Mutating a minibinder against the ribosomal silencing factor RsfS

The starting design was a 65-residue minibinder that laid its second and third helices against RsfS, a ribosomal silencing factor from Pseudomonadota. All structures, and all verdicts on whether binding rose, fell or held steady, came from computation rather than measurement.

Target: MTSEQLKDFVVKLLDEKKATNIHVIDVRGKSALTDFMVIASGTSSRQVSSLAEILQTSLHKEKIRALSLEGRSEGEWVLMDLNDVIVHLFKPEIRDHYNLETLWAEGEKSISAQRGLPSTLTP

Starting design: SLREEYERALRMVRELKEETEDEIERGMLSIIERMILRKLRSGKFSEDFFAGLMAFIRIIRRAMQ

Predicted starting complex, target first:
Amino acid sequence: MTSEQLKDFVVKLLDEKKATNIHVIDVRGKSALTDFMVIASGTSSRQVSSLAEILQTSLHKEKIRALSLEGRSEGEWVLMDLNDVIVHLFKPEIRDHYNLETLWAEGEKSISAQRGLPSTLTP
Amino acid sequence: SLREEYERALRMVRELKEETEDEIERGMLSIIERMILRKLRSGKFSEDFFAGLMAFIRIIRRAMQ
């Protein structure tokens, strides 16, 4: 399975299982980090954990084993390293807090130095 | 303690930020640094969250090789 086919498989499965705000960042030619980053949201910690389990099980049937899968038990932020694809699953409020997709979309917008952090949290 | 592990991870991230010449890698390390700093500030430590941080750092270090 090519990196693009793997990315498409992940996106399709997340969509079928009702993940929201699915965003793909193509970093081929921009970084040696990976080929694609897939970022998606679940509505709750439980759904985030369930999505992670569904991905792992479905990929295993395709003979693809993640290099690592972290964060599943709490379901706040799940990181799945598939080497050519890195999957991030977030609760919505956690996703807004870190704003990963904006980092690549705007280039120079630093989440830590700018208008976004901690502006997504109201006291 | 878990706090000490987060503090060690923070130092590692800062060292990696000094080493990398790749803007995307530096940006990702900056996000990780902020995640660690928020946990240190709040005192709400989690082994599960820490494992995710370390996995992400490992991915970036692999890219830096």

Binder helix 2 ran from the target loop at Lys30 to the helical residues His97 through Trp104. Helix 3 covered a strand surface bearing the target's Trp77, Leu79 and His88. Each mutant was made from, and compared with, the best design so far, the incumbent.

The first mutant changed the binder's Met35 to Val, Leu53 to Gln and Ile60 to Val. Met35 had touched the target's Trp77 and Tyr98, Leu53 its Trp77, and Ile60 its Leu33. The combination was expected to reduce affinity, and no reliable complex emerged. Each mutation removed hydrophobic surface, but their effects could not be separated.

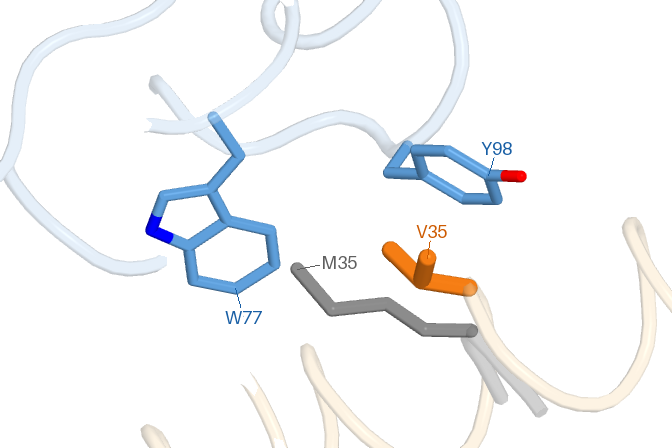
Met35 to Val beside target Trp77 and Tyr98, with the old side chain gray, the new one orange and target residues blue. Each close-up shows one of several predicted models, with close polar atoms joined by dashes; the description keeps to bonds found in a majority of the models.

Next came Phe49 to Pro, replacing a helix 3 ring that rested on the target's Trp77. This was computed to be unfavorable. The binder's placement became uncertain, perhaps because proline both removed the aromatic contact and constrained the backbone.

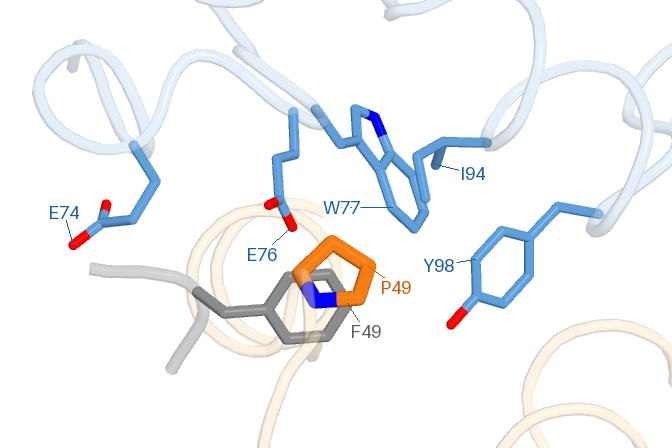
Phe49 to Pro, with target Glu74, Glu76, Trp77, Ile94 and Tyr98.

Asp22 to Asn altered a binder loop residue that only grazed the target's Lys30 and Ser31. Affinity was expected to improve, and this mutant became the incumbent. Asn22 formed a hydrogen bond to the backbone of Lys30. An amide can donate a hydrogen bond where a carboxylate cannot, which may explain the gain.

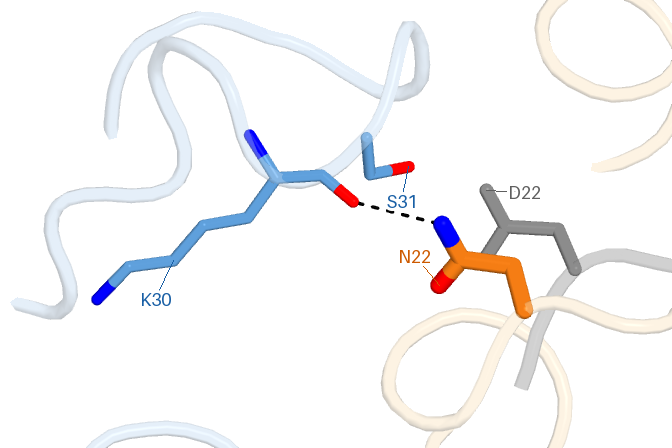
Asp22 to Asn, near target Lys30 and Ser31.

In helix 3, Phe56 lay across the target's Trp77, Leu79 and His88. Changing Phe56 to Ile was computed to be unfavorable. Isoleucine kept Trp77 and Leu79 but no longer reached His88, although the binder's Glu25 picked up target Leu33. The broad ring probably covered this strand surface better.

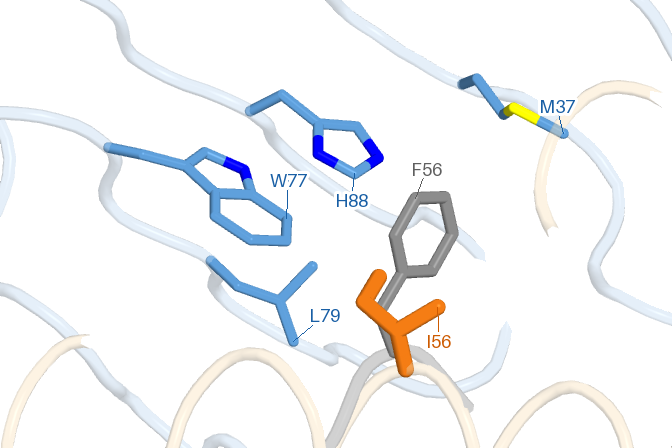
Phe56 to Ile, with target Met37, Trp77, Leu79 and His88.

Ala63 to Lys put a long, charged side chain where a methyl group had met the target's Ala32 and Leu33. A large reduction in affinity was expected. No dependable binding arrangement was found, suggesting little room against that loop.

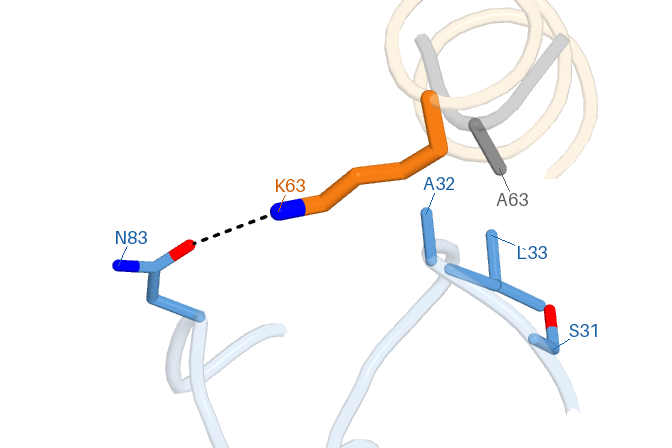
Ala63 to Lys, with target Ser31, Ala32, Leu33 and Asn83.

The neighboring Arg62 formed a salt bridge with the target's Asp81. Mutating Arg62 to Leu was computed to be strongly unfavorable, and the complex could not be modelled with confidence. Leucine cannot pair with a carboxylate, so the missing salt bridge was the likely cause.

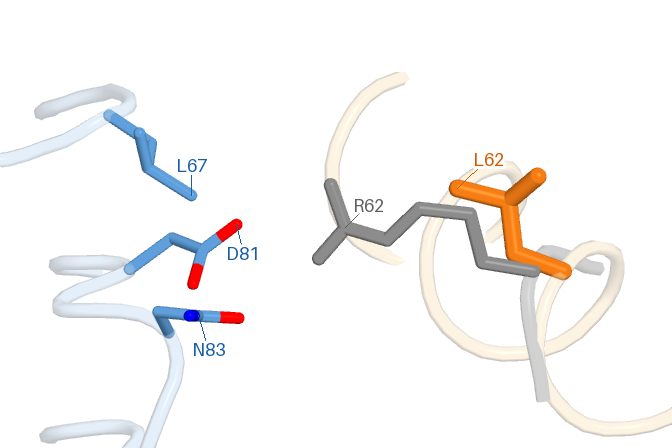
Arg62 to Leu, with target Leu67, Asp81 and Asn83.

Asp48 to Trp replaced a helix 3 residue that touched the target's Gly71 and hydrogen-bonded to Ser73 and the backbone of Ser73 and Glu74, despite sitting near Glu74's like charge. The swap was expected to reduce affinity and left the docking uncertain. Those hydrogen bonds probably outweighed the repulsion, and a bulky indole could not reproduce them.

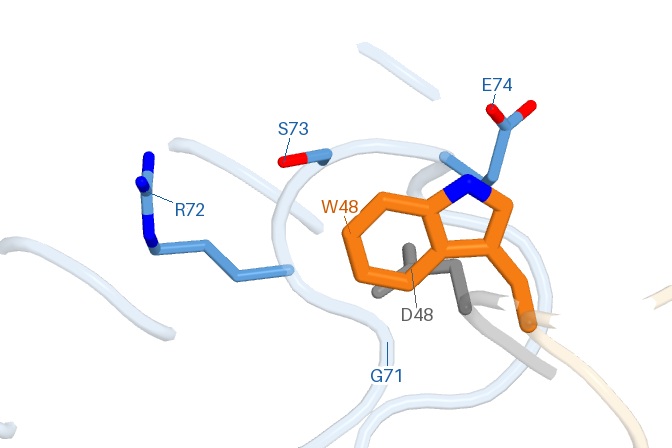
Asp48 to Trp, beside the target loop from Gly71 to Glu74.

In helix 2, Arg38 hydrogen-bonded to the target's His97 and leaned on His97 and Tyr98. Arg38 to His was computed to be highly favorable and was carried forward. Histidine kept the packing, though this model lacked the hydrogen bond, as well as the one from binder Asp48 to the Ser73 backbone. A compact ring may suit these aromatic neighbors, but the contacts did not explain so large a gain.

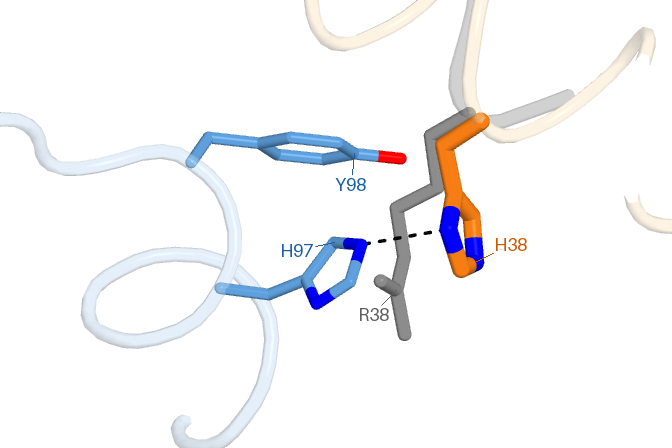
Arg38 to His, with target His97 and Tyr98.

Leu53 to Val shortened a helix 3 side chain that touched the target's Trp77. Predicted affinity was essentially unchanged, so the incumbent stayed. Valine hardly reached Trp77, and binder Phe49 lost target Glu76, but binder Ile32 now met Trp77, perhaps compensating.

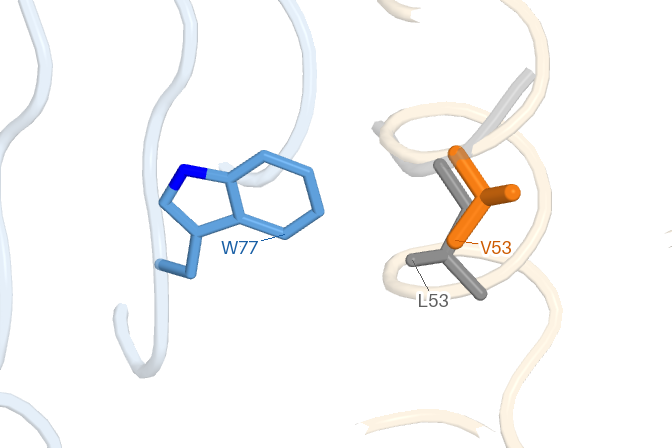
Leu53 to Val, next to target Trp77.

Glu25, in helix 2, hydrogen-bonded to the target's Ser31. Shortening Glu25 to Asp was expected to reduce affinity. Aspartate kept that bond and added contact with target Leu33, so the contacts offered no explanation.

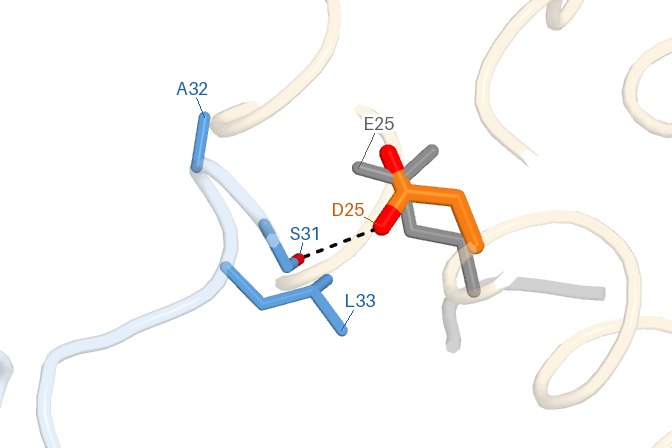
Glu25 to Asp, with target Ser31, Ala32 and Leu33.

Ala63 to Ile placed a branched hydrocarbon where alanine met the target's Ala32 and Leu33. The computed effect was strongly unfavorable, with no trustworthy pose. Since lysine had fared similarly, size seemed a likelier problem than charge.

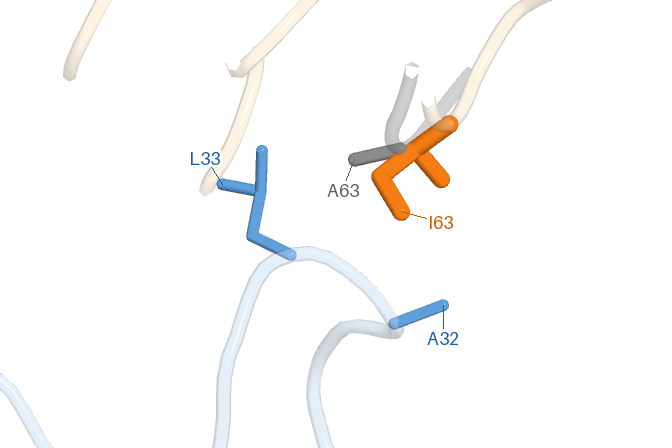
Ala63 to Ile, against target Ala32 and Leu33.

Met35 to Thr changed a helix 2 residue then nestled among the target's Trp77, Phe90 and Tyr98. This was expected to reduce affinity sharply, and no convincing complex resulted. Methionine's long, flexible chain probably filled this aromatic pocket in a way that short, branched threonine, like the earlier valine, could not.

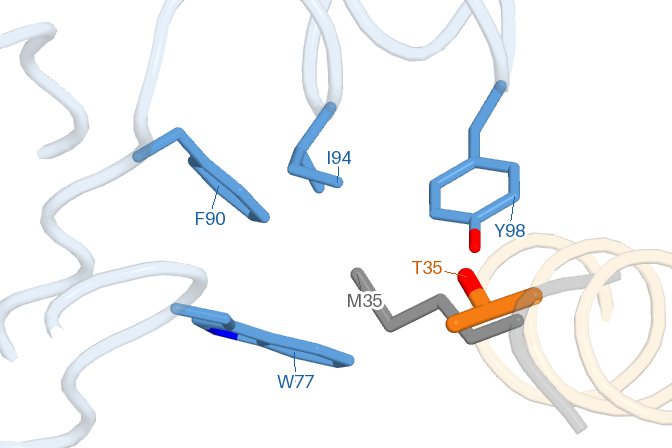
Met35 to Thr, with target Trp77, Phe90, Ile94 and Tyr98.

Another mutant combined Glu25 to Asp, Ile31 to Trp and Gly52 to Ala. Glu25 had bonded to the target's Ser31, Ile31 had touched its Leu100 and Leu103, and Gly52 had only brushed its Glu70, Trp77 and Leu79. Together they were computed to be favorable, and all three entered the incumbent. Asp25 kept its bond, Trp31 reached Trp77 and Phe90 as well as both leucines, and Ala52 settled against Glu70 and Trp77. Elsewhere, binder Glu23 no longer sat near the like charge of target Glu106. Because Asp25 alone had been unfavorable, fuller packing by Trp31, Ala52 or both was a plausible reason, though neither was tested separately.

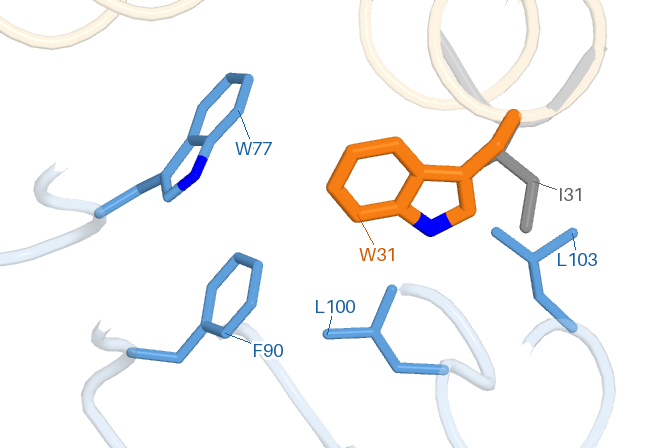
Ile31 to Trp, with the old binder laid onto the new pose, near target Trp77, Phe90, Leu100 and Leu103.

Gly27 to Leu added a side chain where helix 2 scarcely touched the target's Leu103. It was expected to enhance affinity and was kept. Leu27 packed against Leu103, Trp104 and Gly107, and binder Arg34 regained a hydrogen bond to the target's Tyr98 backbone, although contacts with target Met37 were lost. Leucine probably filled a hydrophobic gap, and it also favors a helix more than glycine does.

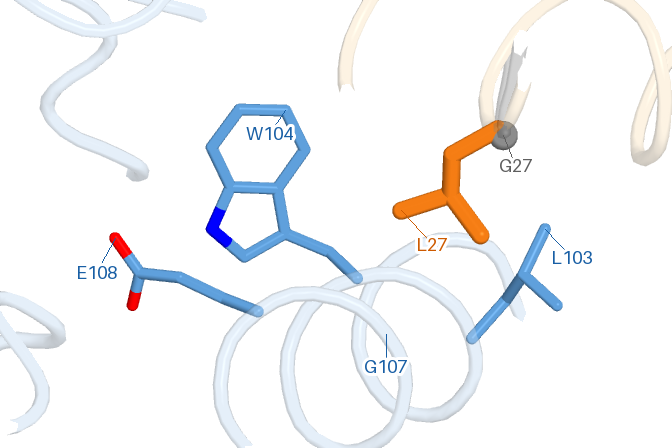
Gly27 to Leu, with target Leu103, Trp104, Gly107 and Glu108.

Asp25 to Ile, Leu27 to Thr and Phe56 to Asn were then made together. Asp25 had bonded to the target's Ser31, Leu27 had covered its Leu103, Trp104 and Gly107, and Phe56 had rested on its Leu79 and His88. The set was computed to be very unfavorable. Ile25 lost the hydrogen bond, Thr27 retained only Leu103, and Asn56 touched Trp77 and Leu79 but not His88. Polarity now seemed mismatched at all three sites, though no single mutation could be blamed.

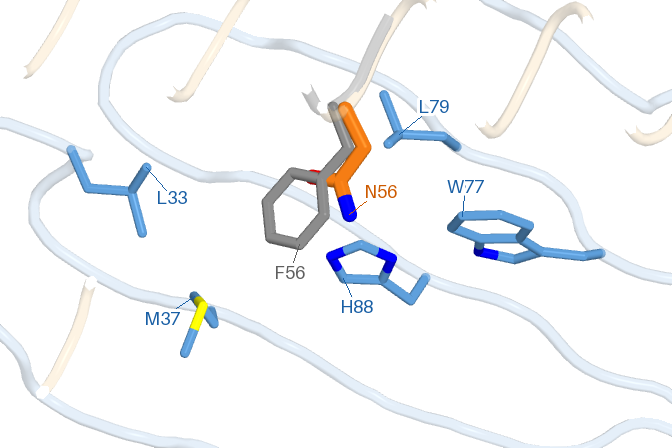
Phe56 to Asn, with target Leu33, Met37, Trp77, Leu79 and His88.

Ala52 to Leu enlarged the helix 3 residue lying against the target's Glu70 and Trp77. Affinity was expected to fall substantially. Leu52 touched Trp77 and Leu79 instead, while binder Trp31 lost target Phe90 and binder Leu27 lost target Gly107. The extra bulk probably shifted the binder out of its fit.

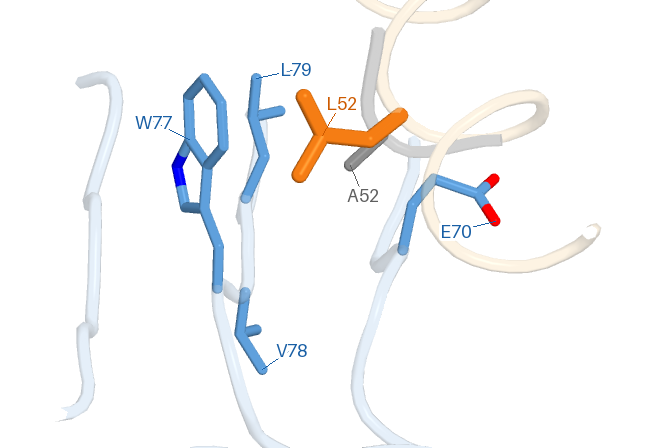
Ala52 to Leu, with target Glu70, Trp77, Val78 and Leu79.

The best design overall was therefore the Gly27 to Leu mutant, carrying Asn22, Asp25, Leu27, Trp31, His38 and Ala52. Its interface was confidently modelled, and it was computed to be far more favorable than the start.

Final design: SLREEYERALRMVRELKEETENEIDRLMLSWIERMILHKLRSGKFSEDFFAALMAFIRIIRRAMQ

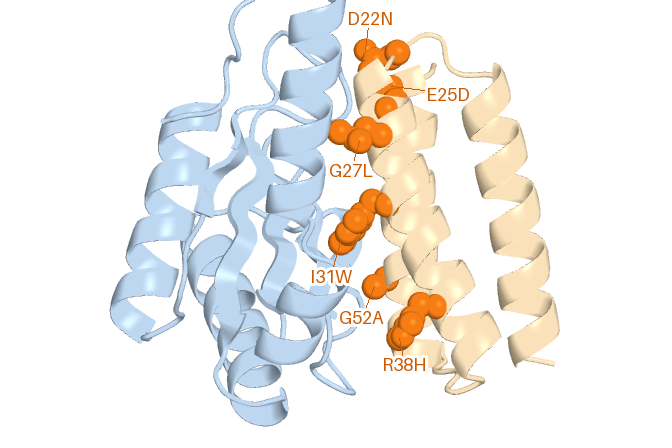
The whole final complex, with the target pale blue, the binder pale orange and side chains that differ from the start as orange spheres.

For this target, the predictions favored substantial hydrophobic side chains over the patch running from its Trp77 and His88 to Tyr98 and Trp104. On the binder, that meant Leu27, Met35, Phe49 and Phe56, plus Trp31, which was supported only in combination. Around this core, they favored Asn22 bonding to the target's Lys30 backbone, Asp48 bonding to its Ser73 and Glu74 loop, Arg62 pairing with its Asp81, and His38 against its His97 and Tyr98, to which it also hydrogen-bonded in the final model. Binder positions 52 and 63 were best kept small, while 53 tolerated valine. The predictions argued against bulk at those small positions, proline at 49, shorter side chains at 35 or 56, and trading the polar anchors at 48 and 62 for hydrophobic residues.